# Side-chain recognition between a minibinder and a DsrE family protein

Target, a DsrE family protein from a Chloroflexota bacterium: MHLVLCLLSGPRSEGAHTVKALATAALEGGHRVSVFLAGDGTGHGETLAPLRQAGARVVGCSADAAVRGWDRPGMPGRGSFVDLGEMAADADHLLVF

Starting binder: QKELKEFVAFLKQFLKGASDGETQEKLKKMFTKDAKFLEKAIEEKGEELEKRGISLSELKEQIEFLKIFVKLLEKAMKQQ

Here is the predicted structure of the unmutated complex.
Amino acid sequence: MHLVLCLLSGPRSEGAHTVKALATAALEGGHRVSVFLAGDGTGHGETLAPLRQAGARVVGCSADAAVRGWDRPGMPGRGSFVDLGEMAADADHLLVF
Amino acid sequence: QKELKEFVAFLKQFLKGASDGETQEKLKKMFTKDAKFLEKAIEEKGEELEKRGISLSELKEQIEFLKIFVKLLEKAMKQQ
Repeated sequence: MHLVLCLLSGPRSEGAHTVKALATAALEGGHRVSVFLAGDGTGHGETLAPLRQAGARVVGCSADAAVRGWDRPGMPGRGSFVDLGEMAADADHLLVF
Repeated sequence: QKELKEFVAFLKQFLKGASDGETQEKLKKMFTKDAKFLEKAIEEKGEELEKRGISLSELKEQIEFLKIFVKLLEKAMKQQ
């Protein structure tokens, strides 16, 4: 199963907590997880490192991050909504938080 | 709370890269399936989800947004 989680809210949000919990549970179950960061969600940094270390693909919209002044050289998985389109084509579920 | 306008803006941005009717129909079917899947999961496994730290109110809100996405996709597809 491939679960795609789009995260639109910042690091301290209820949505961020829910995404982390869902992603952790899915990875524990041996499922593929992709996280796409958009809008304020592009402000996430080290808070998602444990998910990447557990095998999740994490990609953020560089344009959204740049508009907010957060586009950093160390930002892992810099990308765009093209990447989201590719994730969605291969997804069994796609949820937005 | 997330505002509906933020979710609609996200969907519009997403659809700029996926404007063909085949892709929109696939997304509509997936969002419909996701809403039903979440409804069933809450009803059957709500306590387990809460034990994992997953907010049921957040999931219920997600269900409502998925239904709105389906309606917006239906409108977009009719205008083509």

The structures and binding outcomes described here all come from computational prediction, not from measurement.

## 1. Positions 2, 6, 27 and 33

The first candidate has arginine in place of the binder's Lys2, valine in place of Glu6, methionine in place of Leu27 and glutamine in place of Lys33. The modelled interface deteriorates, so the starting design stands. Position 2 leaves target Phe97, and position 33 loses its hydrogen bond to the backbone of target Asp92. The binder also shifts, drawing its Phe10 away from target Cys6, Leu8 and Ala38. No single edit can be blamed.

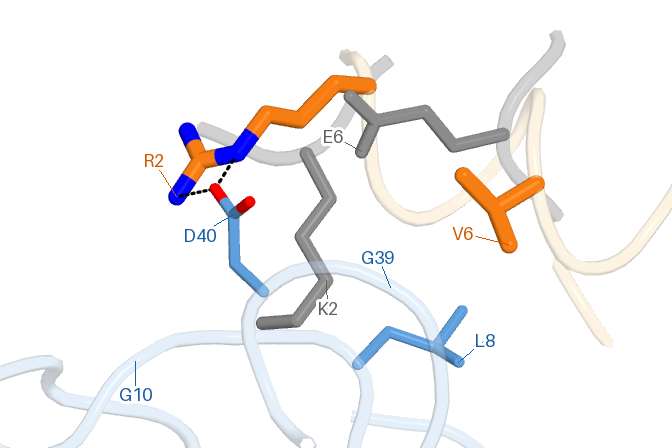
Arg2 and Val6 near target Leu8 and Asp40, with the earlier binder superimposed on the new pose; old side chains are gray, new ones orange and target residues blue. The close-ups each come from a single predicted structure, whose polar contacts are dashed; only those that persist from model to model count as bonds in the text.

## 2. Position 10

Leucine in place of the binder's Phe10 is predicted to destabilize the complex severely and is discarded. The phenyl ring lies against target Cys6, Leu8, Ala38, Phe81, Leu84 and Val96, whereas the leucine variant cannot be placed reliably. Although hydrophobic, leucine probably lacks the size and flat shape to fill this pocket.

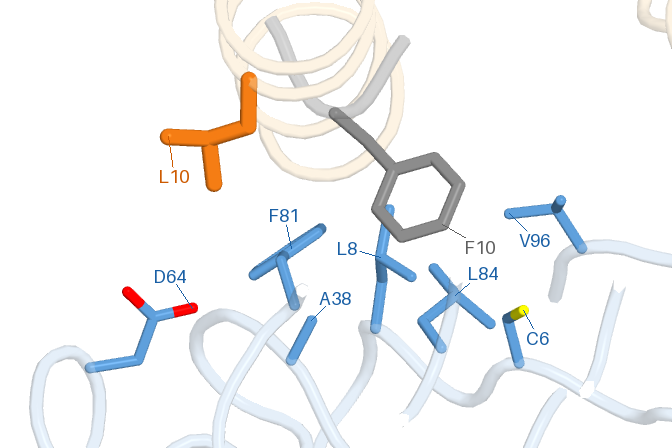
Leucine in place of Phe10, superimposed on the earlier pose among target Cys6, Leu8, Phe81 and Val96.

## 3. Position 34

With serine in place of the binder's Asp34, the modelled interface improves, making this the best design so far. Serine gives up a hydrogen bond to target His93 and contact with Leu95, but still touches His93 and bonds to the Leu94 backbone. Binder Phe37 also gains contact with target Met1. A neutral hydroxyl may be cheaper to bury here than a carboxylate.

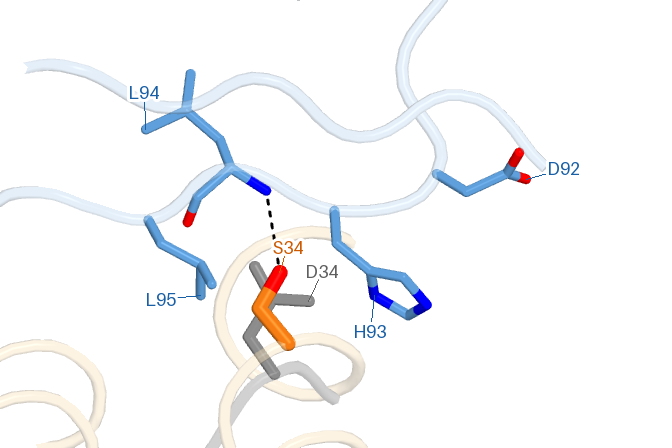
Serine in place of Asp34, beside target His93, Leu94 and Leu95.

## 4. Position 13

Glycine in place of the binder's Gln13 is predicted to destabilize the complex, so glutamine stays. Its side chain rests on target Phe81, which glycine hardly reaches. The lost packing and glycine's poor helix propensity may both contribute.

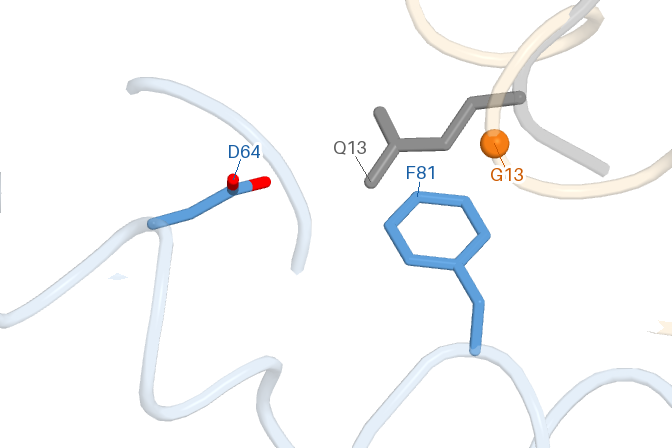
Glycine in place of Gln13, near target Asp64 and Phe81.

## 5. Position 37

This candidate carries isoleucine in place of the binder's Phe37. The modelled interface deteriorates and the edit is dropped. The ring spans target Met1 and His93, but isoleucine reaches only His93; binder Glu58 also loses hydrogen bonds to target Gly15 and Thr18. A shorter, β-branched side chain may cover this surface poorly.

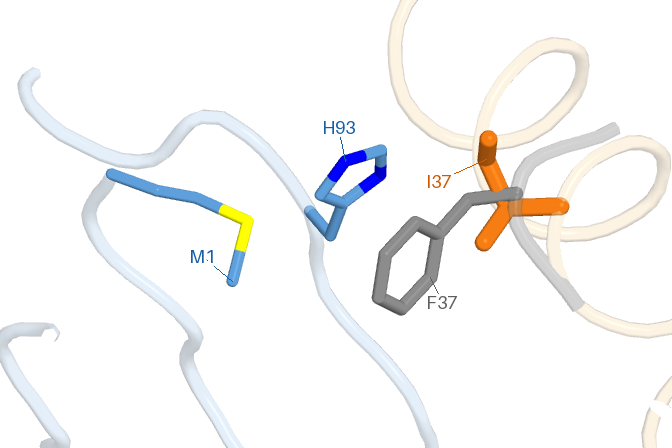
Isoleucine in place of Phe37, with target Met1 and His93.

## 6. Positions 10, 13, 66 and 69

The binder receives leucine in place of Phe10, aspartate in place of Gln13, tyrosine in place of Leu66 and methionine in place of Phe69. The modelled interface deteriorates sharply, and none is kept. With no dependable binding geometry, the new contacts are unknown. Leucine at position 10 is damaging alone and could account for the result.

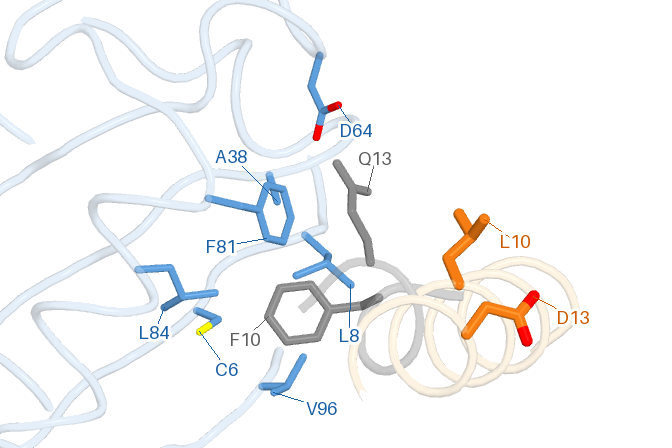
Leu10 and Asp13, superimposed on the earlier pose near target Leu8, Asp64 and Phe81.

## 7. Positions 30, 47, 58 and 62

Here the binder has threonine in place of Met30, lysine in place of Glu47, leucine in place of Glu58 and lysine in place of Gln62. Together they are predicted to stabilize the complex greatly, and all enter the best design so far.

Binder Glu58, on the third helix, hydrogen-bonds to target Gly15 and Thr18 but sits near the negatively charged Glu14. Leucine exchanges those bonds for uncharged packing against Glu14 and Thr18. Relief of repulsion is a plausible explanation, though no candidate isolates it. Binder Thr30 retains only target His93 as a partner, binder Lys62 retains only target Phe97, and position 47 makes no lasting contact before or after.

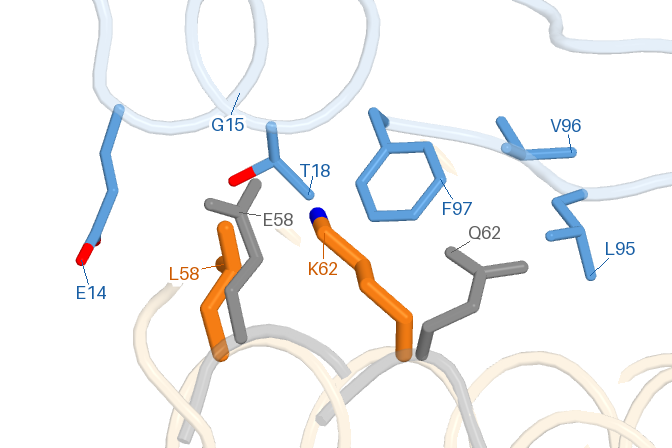
Leu58 and Lys62, near target Glu14, Thr18 and Phe97.

## 8. Positions 27, 38, 52 and 55

The binder edits are phenylalanine in place of Leu27, proline in place of Leu38, isoleucine in place of Arg52 and asparagine in place of Ser55. The set is predicted to destabilize the complex severely and is rejected. The binder's placement becomes uncertain. Proline is a likely culprit, since it can break the second helix where binder Leu38 meets target Leu95, but its effect is not isolated.

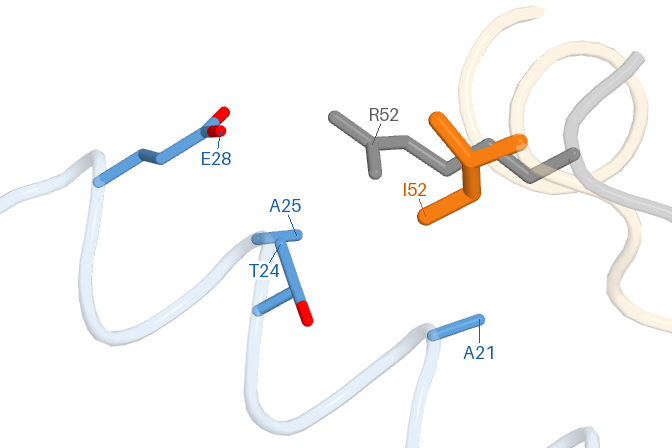
Isoleucine in place of Arg52, near target Ala25 and Glu28.

## 9. Position 7

Serine in place of the binder's Phe7 improves the modelled interface and joins the best design so far. The ring lies against target Val96, while serine only grazes Val96 and Leu8. Binder Phe14 meanwhile trades target Leu94 for Gly85. These contacts do not readily explain the gain.

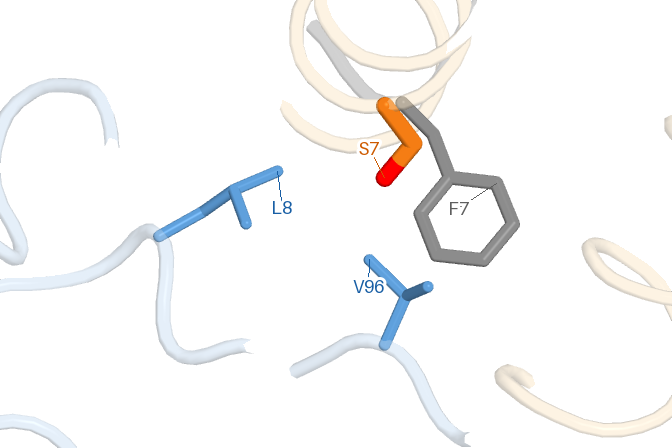
Serine in place of Phe7, near target Leu8 and Val96.

## 10. Position 42

Valine in place of the binder's Ile42 leaves the modelled interface essentially unchanged and is not adopted. Neither side chain at this second-helix position engages the target consistently.

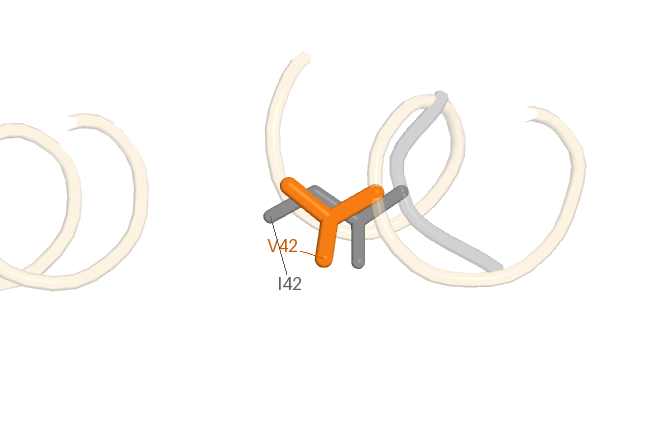
Valine in place of Ile42, with no target residue nearby.

## 11. Positions 14, 31, 38 and 59

This candidate combines asparagine in place of the binder's Phe14, tyrosine in place of Phe31, phenylalanine in place of Leu38 and histidine in place of Leu59. The modelled interface deteriorates drastically, and the edits are discarded. No trustworthy arrangement of the chains emerges. The original residues cover hydrophobic target side chains, including Phe81, Leu94, Leu95 and Phe97, so added polarity or bulk could do harm at several sites.

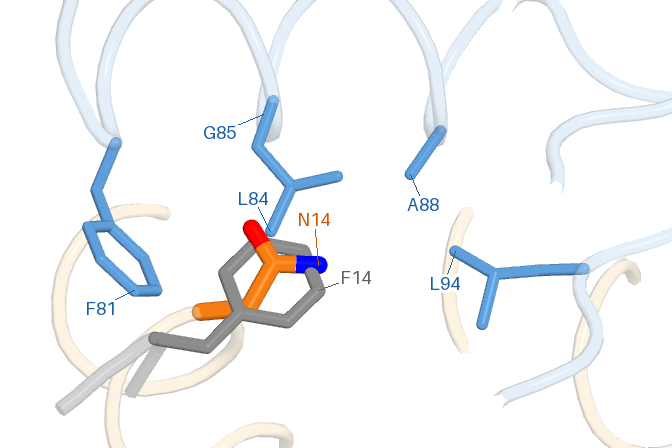
Asparagine in place of Phe14, near target Phe81, Leu84 and Ala88.

## 12. Position 37

With methionine in place of the binder's Phe37, predicted stability is about the same, and phenylalanine stays. Methionine loses target Met1 but keeps His93 and adds Leu95. Contact with Met1 thus appears dispensable, and a long, flexible chain may find substitute packing that isoleucine cannot.

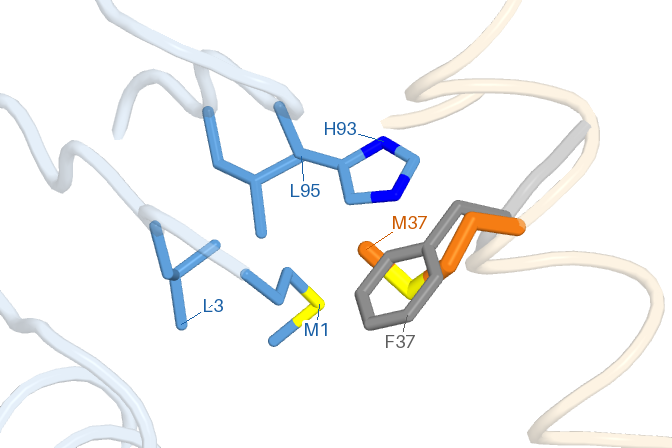
Methionine in place of Phe37, among target Met1, His93 and Leu95.

## 13. Position 44

Asparagine in place of the binder's Glu44 makes no appreciable difference to the modelled interface and is not retained. This second-helix site has no persistent target partner in either form, so its charge probably matters little.

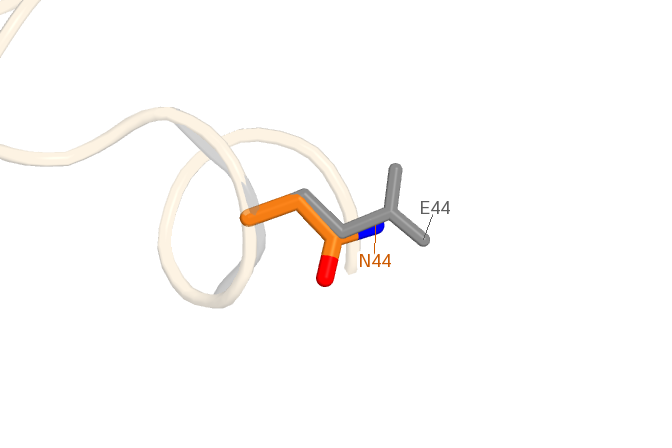
Asparagine in place of Glu44, with no target residue close enough to show.

## 14. Position 10

Tyrosine in place of the binder's Phe10 is predicted to destabilize the complex strongly, so phenylalanine remains. The ring keeps target Leu8, Ala38 and Phe81 but exchanges Cys6, Leu84 and Val96 for Gly39 and Asp64. The hydroxyl seems to steer it toward more polar surroundings. Taken with the leucine result, this suggests a pocket selective for both shape and nonpolarity.

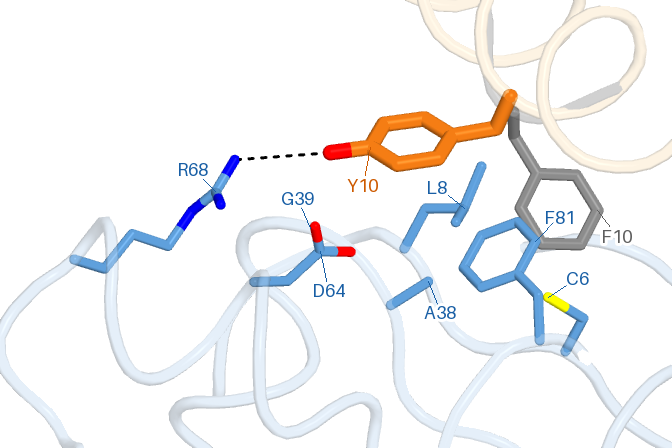
Tyrosine in place of Phe10, among target Leu8, Gly39, Asp64 and Phe81.

## 15. Positions 31, 49, 59 and 62

The binder takes tyrosine in place of Phe31, tyrosine in place of Leu49, arginine in place of Leu59 and isoleucine in place of Lys62. The modelled interface deteriorates steeply, and nothing is carried forward. Where this variant would sit is unclear. As in candidate 11, more polar groups replace the side chains that meet target Leu94 and Phe97 from positions 31 and 59, a possible shared cause.

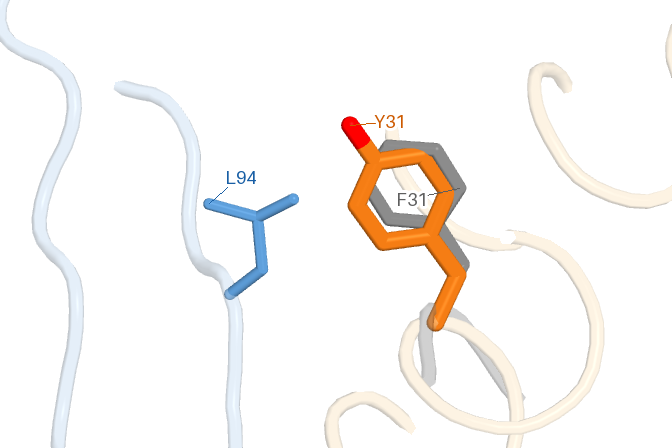
Tyrosine in place of Phe31, superimposed on the earlier pose beside target Leu94.

## 16. Position 52

Leucine in place of the binder's Arg52 has little predicted effect on stability, and arginine stays. Packing against target Ala25 and a salt bridge to Glu28 disappear, while the binder backbone still hydrogen-bonds to target His17. The salt bridge may contribute little, as is common where water competes for the charges.

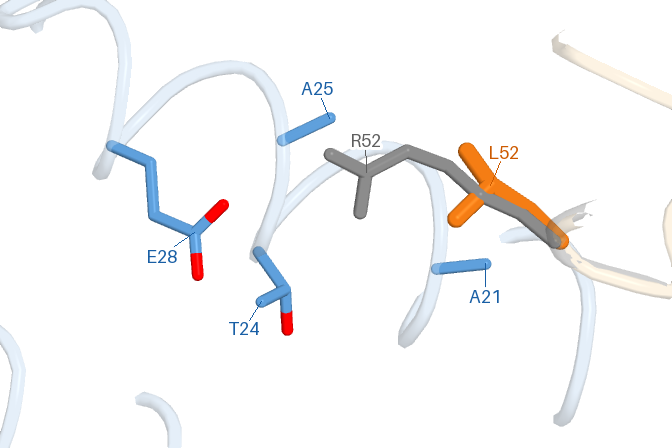
Leucine in place of Arg52, near target Ala25 and Glu28.

## 17. Position 14

With tyrosine in place of the binder's Phe14, the modelled interface holds steady, and the edit is not adopted. The ring still lies on target Phe81, Leu84 and Gly85, losing only Ala88. Unlike position 10, this site apparently has room for a hydroxyl.

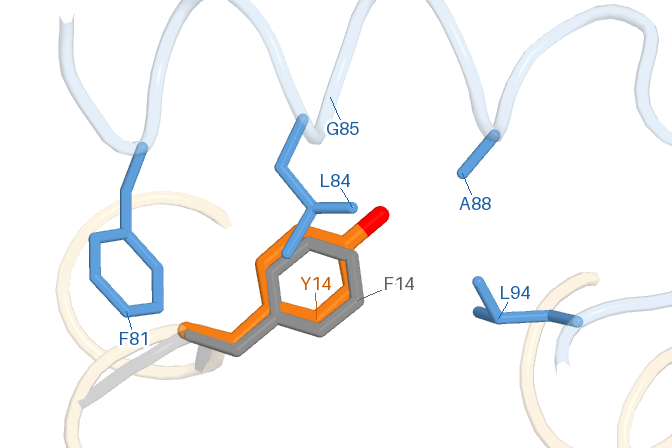
Tyrosine in place of Phe14, beside target Phe81, Leu84, Gly85 and Ala88.

## 18. Position 52

Valine in place of the binder's Arg52 is predicted neither to stabilize nor to destabilize the complex appreciably, and is not kept. Like leucine, it preserves only the backbone hydrogen bond to target His17, again suggesting that the arginine side chain is dispensable.

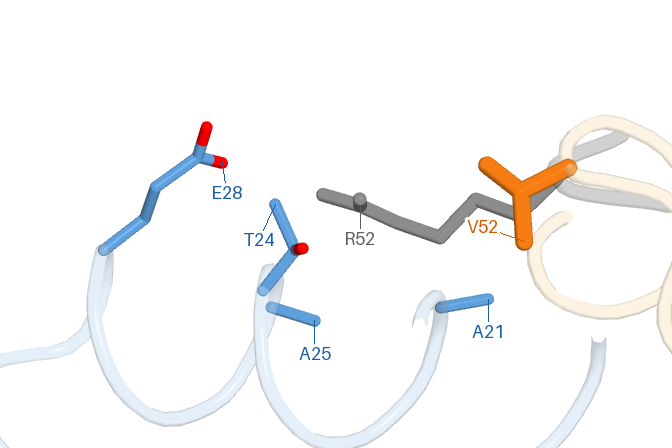
Valine in place of Arg52, near target Ala21, Ala25 and Glu28.

## 19. Positions 31, 33, 37 and 58

This candidate has leucine in place of the binder's Phe31, proline in place of Lys33, tyrosine in place of Phe37 and tyrosine in place of Leu58. The modelled interface deteriorates, and the set is dropped. Positions 31 and 37 keep their partners, and Tyr58 adds contacts with target Gly15 and Phe97. However, binder Lys26 and Arg52 lose their hydrogen bonds to target Ala89 and His17. Proline may distort the second helix, though the edits cannot be separated.

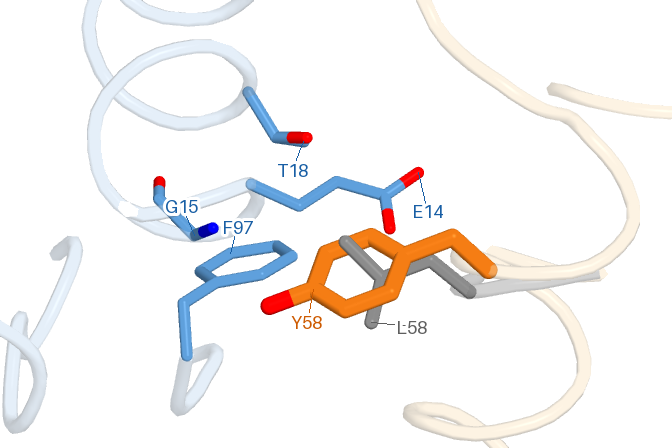
Tyrosine in place of Leu58, among target Glu14, Gly15, Thr18 and Phe97.

## What the target wants from a binder

The best design overall is candidate 9: QKELKESVAFLKQFLKGASDGETQEKLKKTFTKSAKFLEKAIEEKGKELEKRGISLSLLKEKIEFLKIFVKLLEKAMKQQ

It carries Ser7, Thr30, Ser34, Lys47, Leu58 and Lys62. Its interface is confidently modelled, and the complex is predicted to be far more stable than the starting one.

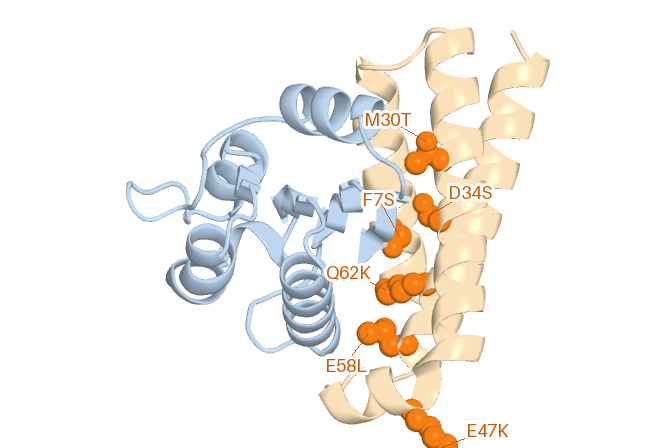
The final complex, with the target pale blue, the binder pale orange and side chains that differ from the start as orange spheres.

The predictions favor a largely hydrophobic interface anchored by phenylalanine at binder position 10, in the pocket lined by target Cys6, Leu8, Ala38, Phe81, Leu84 and Val96. On the same helix, they favor glutamine over glycine at 13 and accept phenylalanine or tyrosine at 14, both positions lying against target Phe81.

Along the target strand from His93 to Phe97, they favor a small, neutral hydrogen-bonding residue at binder position 34 and a nonpolar side chain with good reach at 37. Hydrophobic residues at 31, 38 and 59 seem worth preserving, as does an uncharged residue at 58 beside target Glu14, although that evidence comes only from combined edits. Serine is preferred to phenylalanine at 7, while positions 42, 44 and 52 tolerate the substitutions tried.

The predictions weigh most clearly against leucine or tyrosine at 10, and also against isoleucine at 37. More tentatively, they discourage proline in the second helix, polar groups on the hydrophobic face and a negative charge next to target Glu14.